The starting design is a nanobody that sits against its target, ferric-chelate reductase (NAD(P)H), mainly through CDR2 and CDR3.

Target sequence: MDVEAFYKISYGLYIVTSESNGRKCGQIANTVFQLTSKPVQIAVCLNKENDTHNAVKESGAFGVSVLELETPMEFIGRFGFRKSSEFEKFDGVEYKTGKTGVPLVTQHAVAVIEAKVVKECDVGTHTLFVGEAVDAEVLKDAEVLTYADYHLMKKGKTPRTATVYFESK

Starting nanobody: QVQLVETGGGLVQAGGSLRLSCATSGFILDEAYSGWYRQAPGKERELVASIYSGGSTEYADSVKGRFTISRDNAKNTISLEMNSLKPDDTAVYYCNIVLSILDPKQNWGQGTQVTVSS

Backbone model:
Amino acid sequence: MDVEAFYKISYGLYIVTSESNGRKCGQIANTVFQLTSKPVQIAVCLNKENDTHNAVKESGAFGVSVLELETPMEFIGRFGFRKSSEFEKFDGVEYKTGKTGVPLVTQHAVAVIEAKVVKECDVGTHTLFVGEAVDAEVLKDAEVLTYADYHLMKKGKTPRTATVYFESK
Amino acid sequence: QVQLVETGGGLVQAGGSLRLSCATSGFILDEAYSGWYRQAPGKERELVASIYSGGSTEYADSVKGRFTISRDNAKNTISLEMNSLKPDDTAVYYCNIVLSILDPKQNWGQGTQVTVSS
């Protein structure tokens, strides 16, 4: 099995959010995609060990923030490297409250989507949540951040929209 | 298996310096998010300094200009150089590693005590 094949799958980079029992949760995810257009259905796949997974399962709702290319690494790290149960991720963060009560992070977001869960699939370590969109908004005209862009930033390389783009090892 | 071992703690007078070291094994250090946290008695654990896989750093406001985080990938070590120490810096200091933003399991060392006397 050539494991390099799995790295050829393309992903965006997103913040997935939810709320349960008065606690806001959020995390970085790359496993977000649209399933259908009528009705609009969005899939997110979250690790069962994450606070956000449990908040989505309990509340039946989630938010998705589509990150802009220029999102700083420290902002990504706030949602990607820290646990919601041990840290107030939303303190000082621009967000709005959705129709379902979930937070929708607007800071560094090109768009936000809010969904109600209509189906879930247990895939072992993760749950695949399918939500029907109840709201969506484009916030700015900017290039989106991809998981590939994040890997370039992680290695200290220029994102793909800079004048010079190259891969280095 | 991820292993993290902190050393370098101890007792120091206010205004003094210490260098903490975290020996790492069981993963590729230059691909990880690395940090130092501290926990004073009766307080929550707080981030002190972090270093991302790309080398950029972040510091708590309370330690900016006094503390420096560094990483030596060849020696598999993460260091925290602490200068101009204050009694308020007294805490157990923990090394922290997160390997993936997509599944951010926190990995912690055992901690090393730093005590700053007035």

Structures and binding effects here are all predicted, and none has been measured. Residues are numbered sequentially along each chain, not by an antibody scheme.

The binder's Y33 (CDR1), Y52 (CDR2), V98 and I101 (both CDR3) gather around target F81, while its S53 and G54 hydrogen-bond to the backbone of target K154. Further along CDR3, L102 rests against target A29, N30 and Y147, and D103 hydrogen-bonds to target N47. Each variant mutates the binder and is compared with the baseline, the best design up to that point.

Q: In CDR3, I101 nestles among target L13, I28, G80, F81 and Y150. What does I101W do?

A: The predicted effect is negative, and the variant has no reliable pose. This largely hydrophobic pocket probably fits isoleucine too closely to admit an indole ring.

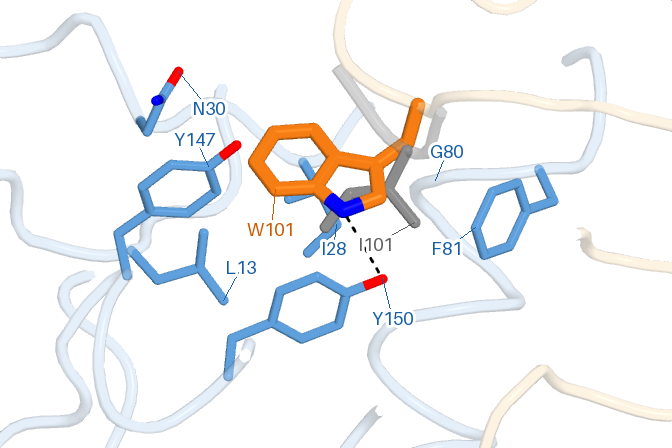
I101W near target I28, F81 and Y150, with the old side chain gray, the new one orange and target residues blue. These views use one predicted model apiece and draw its polar contacts as dashes; only those that persist from model to model count as bonds in the text.

Q: Y52 lies against target M73, E74 and F81, and G54 shares a backbone hydrogen bond with target K154. How does Y52L/G54E fare?

A: Predicted binding is essentially unchanged. L52 loses F81, while E54 keeps the backbone bond and adds packing on M73 and K154. A loss and a gain may be cancelling.

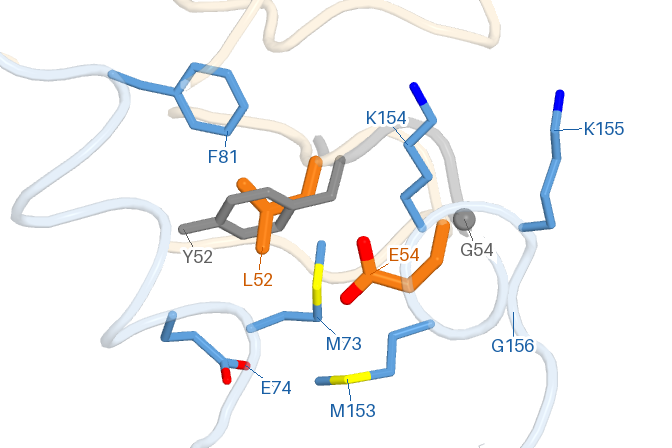
Y52L/G54E with target M73, E74, F81 and K154.

Q: Y33 touches target F81, and I101 fills the pocket by target I28 and Y150. What about Y33F/I101H?

A: The pair is expected to hurt, and its placement is uncertain. A polar imidazole may suit the pocket poorly, although the loss of Y33's hydroxyl could also matter.

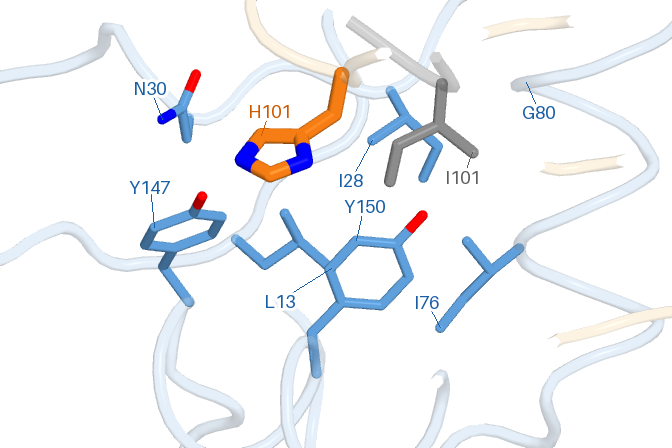
I101H with target L13, I28, I76 and Y150.

Q: Y33P/D103S replaces a ring lying on target F81 and an acid hydrogen-bonded to target N47. What follows?

A: The predicted effect is negative, with no dependable pose. Proline removes the aromatic surface and constrains the backbone, while serine has less reach than aspartate. Either could be responsible.

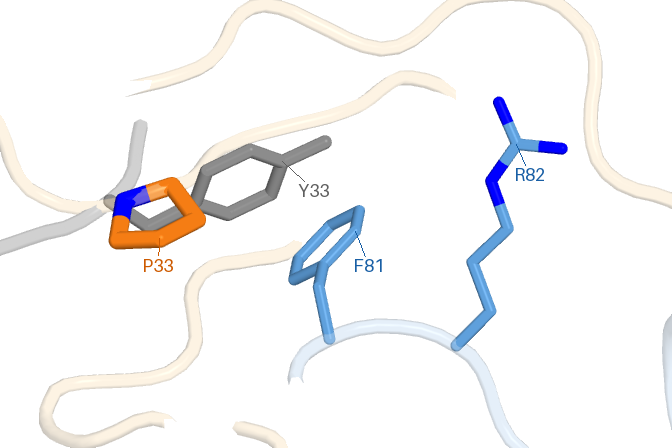
Y33P beside target F81 and R82.

Q: V98, in CDR3, contacts only target F81. What happens with V98W?

A: It is expected to help greatly, and the variant becomes the baseline. W98 spreads across target F81, R82 and K83, where its broad ring can plausibly cover both an aromatic neighbour and the long stems of basic side chains.

Other contacts shift too. I101 trades target L13 for I76, and P104 gains target N47 and E49. The hydrogen bonds from D103 to target N47 and from Q106 to the target's F81 backbone disappear, so neither seems essential.

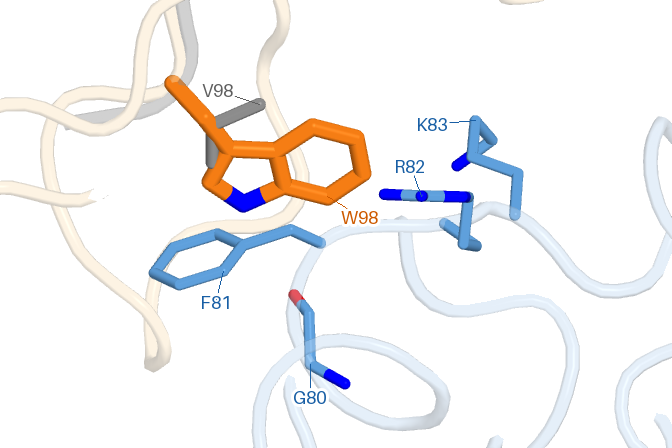
V98W with target G80, F81, R82 and K83.

Q: In this baseline, CDR3's P104 rests on target N47, E49 and N50. What does P104T do?

A: The predicted effect is strongly negative, and no convincing pose emerges. Threonine might seem suited to such polar neighbours, but proline's rigid ring probably holds the loop in shape.

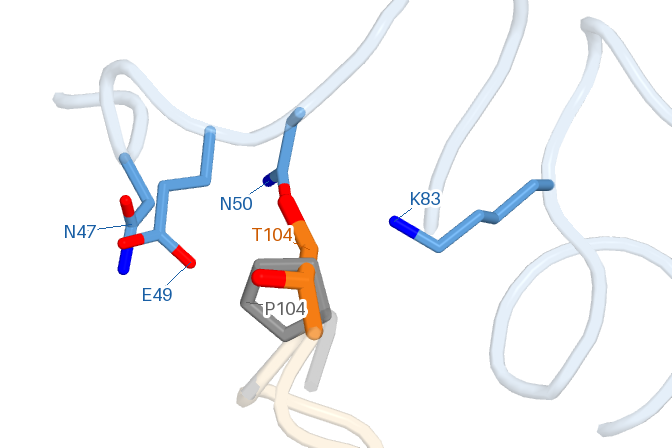
P104T with target N47, E49, N50 and K83.

Q: Y52 now touches target M73, E74, G77 and F81. How does Y52L fare alone?

A: This mutation is expected to hurt badly. L52 keeps M73, E74 and F81 but loses G77, suggesting that it covers this helix less fully than tyrosine. The earlier neutral result came with E54 and V98 present, and either difference could explain the contrast.

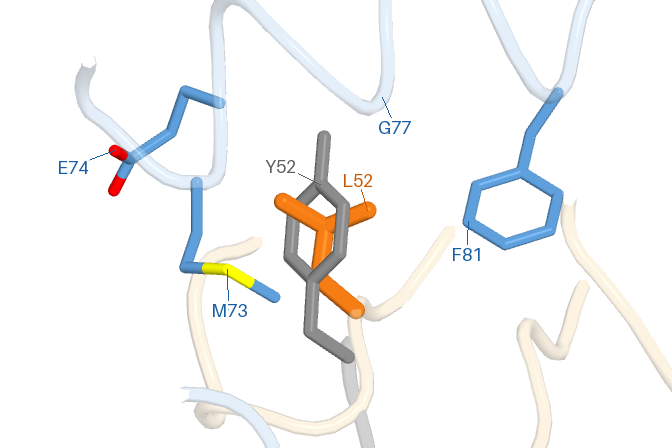
Y52L with target M73, E74, G77 and F81.

Q: CDR2's E58 touches target E74 and forms a salt bridge with target R82, while CDR3's Q106 only grazes target K83 and E86. What comes of E58D/Q106N?

A: The predicted effect is negative and large. D58 scarcely reaches R82, and N106 makes no lasting contact. Both side chains keep their chemistry but lose a methylene, which points to reach as the problem.

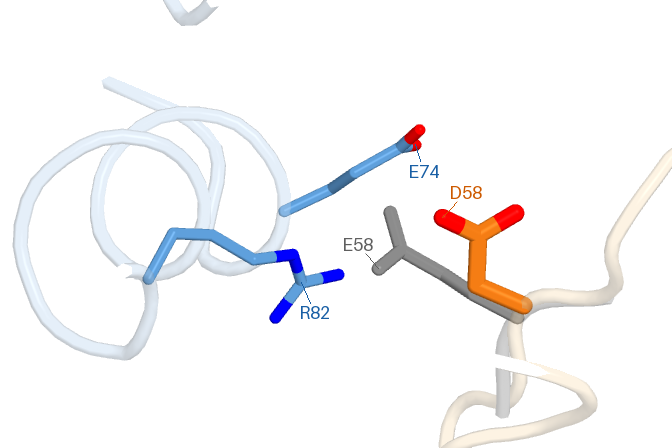
E58D with target E74 and R82.

Q: Y33 lies on target F81 and now hydrogen-bonds to target R82, while P104 meets target N47, E49 and N50. What about Y33W/P104Y?

A: Together they are expected to hurt severely, and the pose is unreliable. Losing proline may be enough, given P104T, but tryptophan also removes the hydroxyl at position 33.

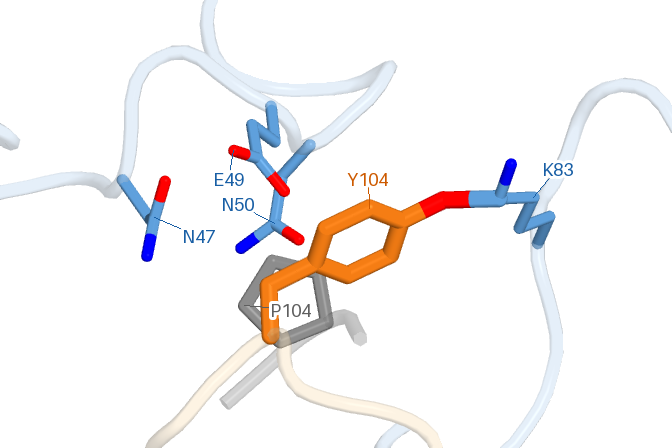
P104Y with target N47, E49, N50 and K83.

Q: What does E58D do by itself, at the position that touches target E74 and pairs with target R82?

A: The predicted effect is negative. D58 has no persistent target contact, so aspartate appears too short for the salt bridge. The larger drop with Q106N suggests that mutation also costs something, though Q106's faint contacts do not show why.

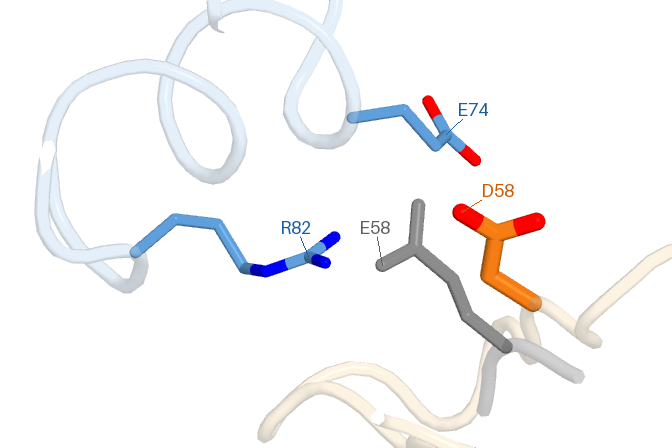
E58D alone, with target E74 and R82.

Q: L102 sits against target A29, N30 and Y147, and P104 against target N47, E49 and N50. How does L102H/P104R fare?

A: A large negative effect is predicted, without a trustworthy pose. Histidine makes a hydrophobic contact more polar, and arginine replaces the rigid proline with a flexible charge. Their shares cannot be separated.

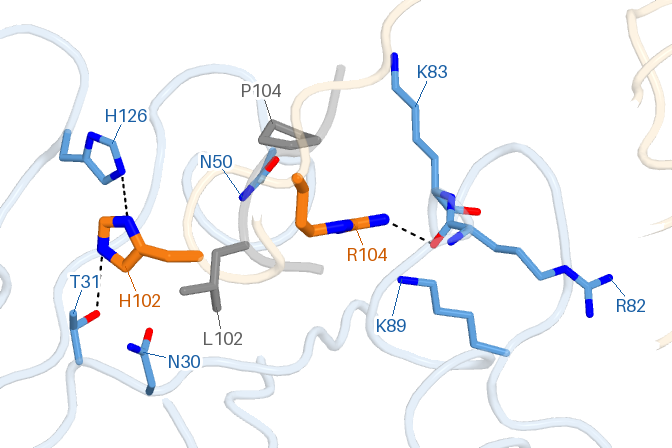
L102H/P104R near target N30, N50, R82 and K83.

Q: In CDR2, S53 touches target K154 and hydrogen-bonds to its backbone. What does S53T do?

A: It is expected to hurt. T53 still touches K154 but loses the hydrogen bond, while Y52 gains one to the backbone of target E74. The branched side chain may sit awkwardly here, though the contacts do not settle the cause.

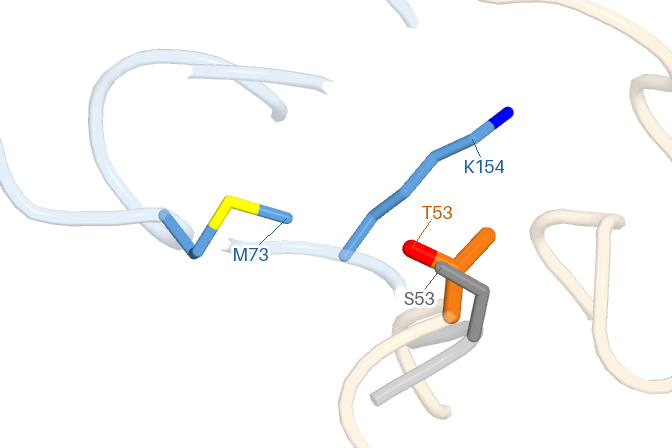
S53T with target M73 and K154.

Q: W98 covers target F81, R82 and K83. What follows from W98Q?

A: Here the predicted effect is negative. Q98 keeps F81 and hydrogen-bonds to the backbone of target G80, but gives up R82 and K83. S53 also loses its bond to target K154. As with valine, the smaller surface seems a poor substitute for the indole.

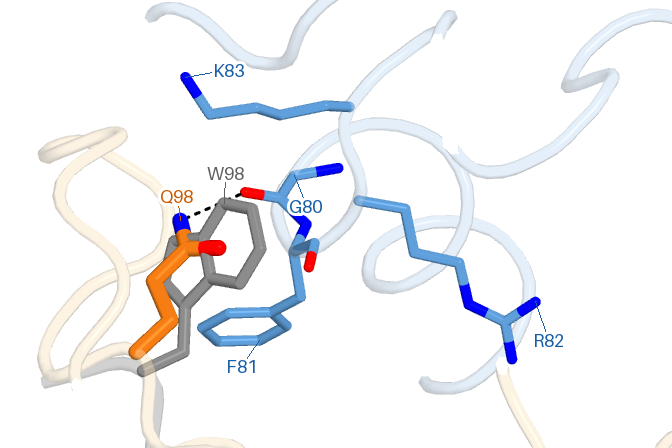
W98Q with target G80, F81, R82 and K83.

Q: I101 contacts target I28, I76, G80, F81 and Y150, and P104 lies by target N47, E49 and N50. What about I101M/P104K?

A: This variant is expected to hurt greatly and has no clear pose. Methionine is hydrophobic but lacks isoleucine's branched shape. Since proline is also lost, the result says little about methionine itself.

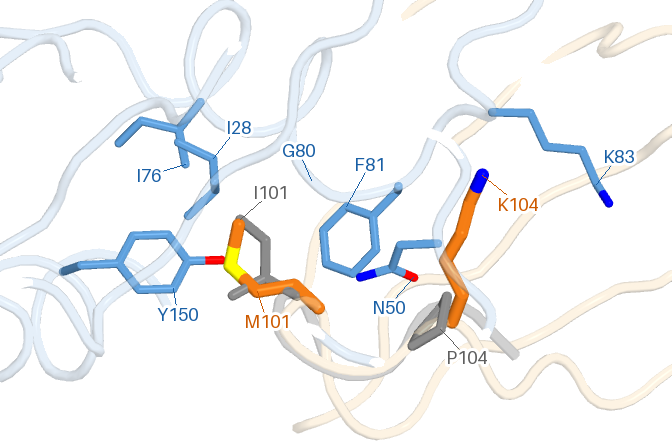
I101M/P104K with target I28, N50, I76, F81 and Y150.

Q: S53 bonds to the backbone of target K154, and L102 rests on target A29, N30 and Y147. What does S53D/L102N do?

A: The predicted effect is strongly negative, and the placement is doubtful. Aspartate could put a charge beside a backbone carbonyl, while asparagine gives up leucine's hydrophobic surface. Either or both may be at fault.

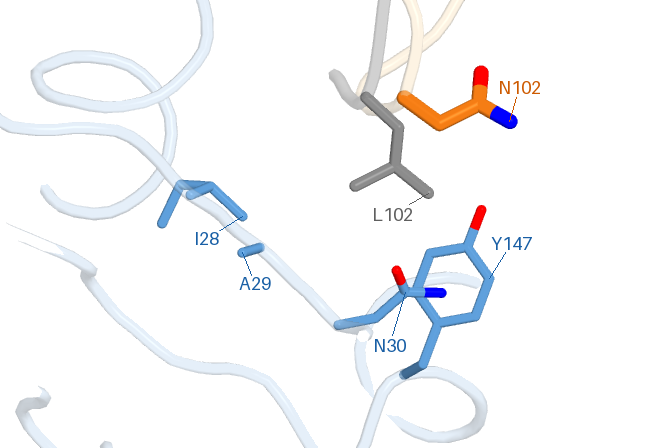
L102N, laid onto the earlier design's pose, with target I28, A29, N30 and Y147.

Q: Y33 engages target F81 and R82, and S53 engages target K154. How does Y33I/S53D fare?

A: The combination is expected to hurt badly, again with no reliable pose. Isoleucine lacks tyrosine's ring and hydroxyl. S53D has now appeared in two poor variants, which casts suspicion on it without isolating it.

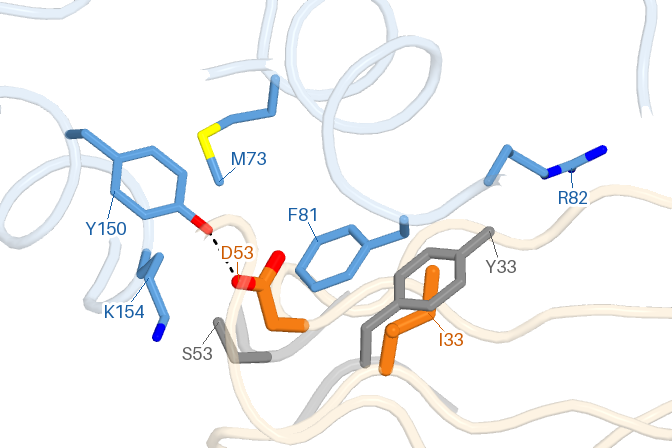
Y33I/S53D with target M73, F81, R82 and K154.

Q: CDR1's E31 only brushes target K154, whose backbone bonds to S53. What comes of E31L/S53P?

A: The predicted effect is positive, and this variant becomes the baseline. L31 lightly touches target K154 and K155. P53 gives up the hydrogen bond but packs against target M73, F81 and K154, and the binder's S50 and Y52 gain hydrogen bonds to target R82.

Proline's compact ring plausibly fits this hydrophobic patch, so the lost bond alone is unlikely to explain S53T. The contacts point to P53, but neither mutation is tested separately.

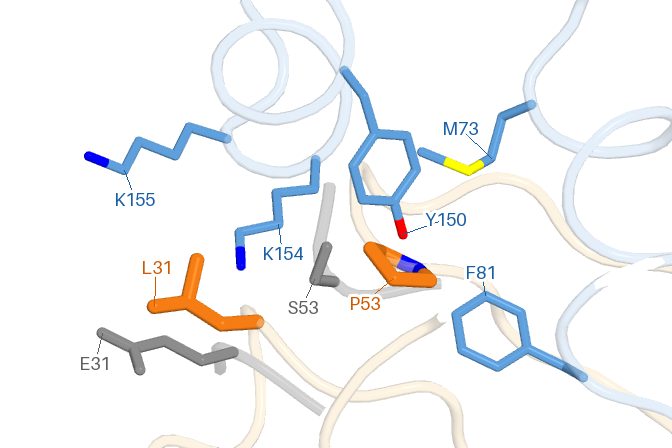
E31L/S53P with target M73, F81, K154 and K155.

Q: Y52 lies on target M73, E74, G77 and F81 and bonds to target R82, while I101 occupies its pocket by target I28 and Y150. What does Y52W/I101T do?

A: The predicted effect is strongly negative, and no credible pose is found. Tryptophan adds bulk and removes a hydroxyl, while threonine is smaller and more polar than isoleucine. Both are plausible causes.

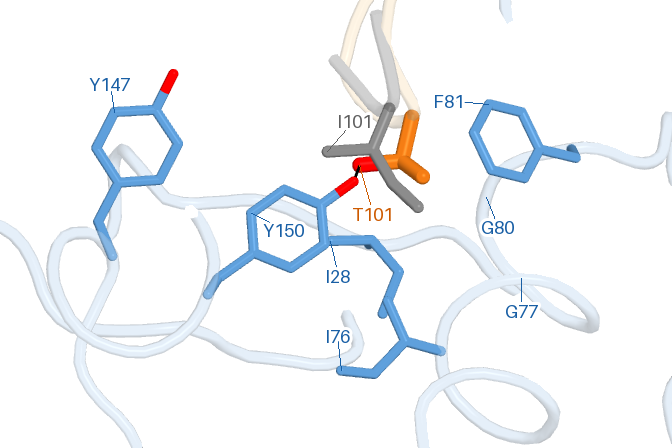
I101T with target I28, I76, G80, F81 and Y150.

The best design overall carries E31L/S53P/V98W. It is predicted to bind far better than the start, with moderate confidence in the modelled interface.

Final nanobody: QVQLVETGGGLVQAGGSLRLSCATSGFILDLAYSGWYRQAPGKERELVASIYPGGSTEYADSVKGRFTISRDNAKNTISLEMNSLKPDDTAVYYCNIWLSILDPKQNWGQGTQVTVSS

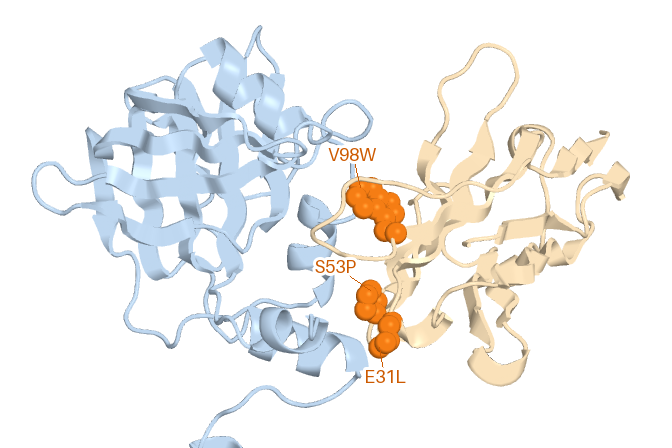
The whole final complex, with the target pale blue, the binder pale orange and side chains that differ from the start as orange spheres.

The predictions favor a binder that surrounds target F81 and R82. A broad aromatic at binder position 98 has the clearest support, with tryptophan ahead of valine and glutamine. Tyrosines at 33 and 52 pack against F81 and hydrogen-bond to R82, and glutamate at 58 has the length for a salt bridge to R82. The binder's S50 and framework L47 also meet that arginine.

In CDR3, the predictions favor isoleucine at 101 for the pocket formed by target I28, I76, F81 and Y150, leucine at 102 against target Y147, and proline at 104. In CDR2, they favor proline at 53, tested only alongside L31, with G54 keeping its backbone bond to target K154.

The mutations to avoid, by these predictions, are those that overfill position 101, shorten 58, shrink 52 or 98 on their own, put threonine at 53 or remove the proline at 104. Polar residues at 101 or 102, aspartate at 53 and replacements for Y33 also look unfavorable, though that evidence comes only from paired mutations.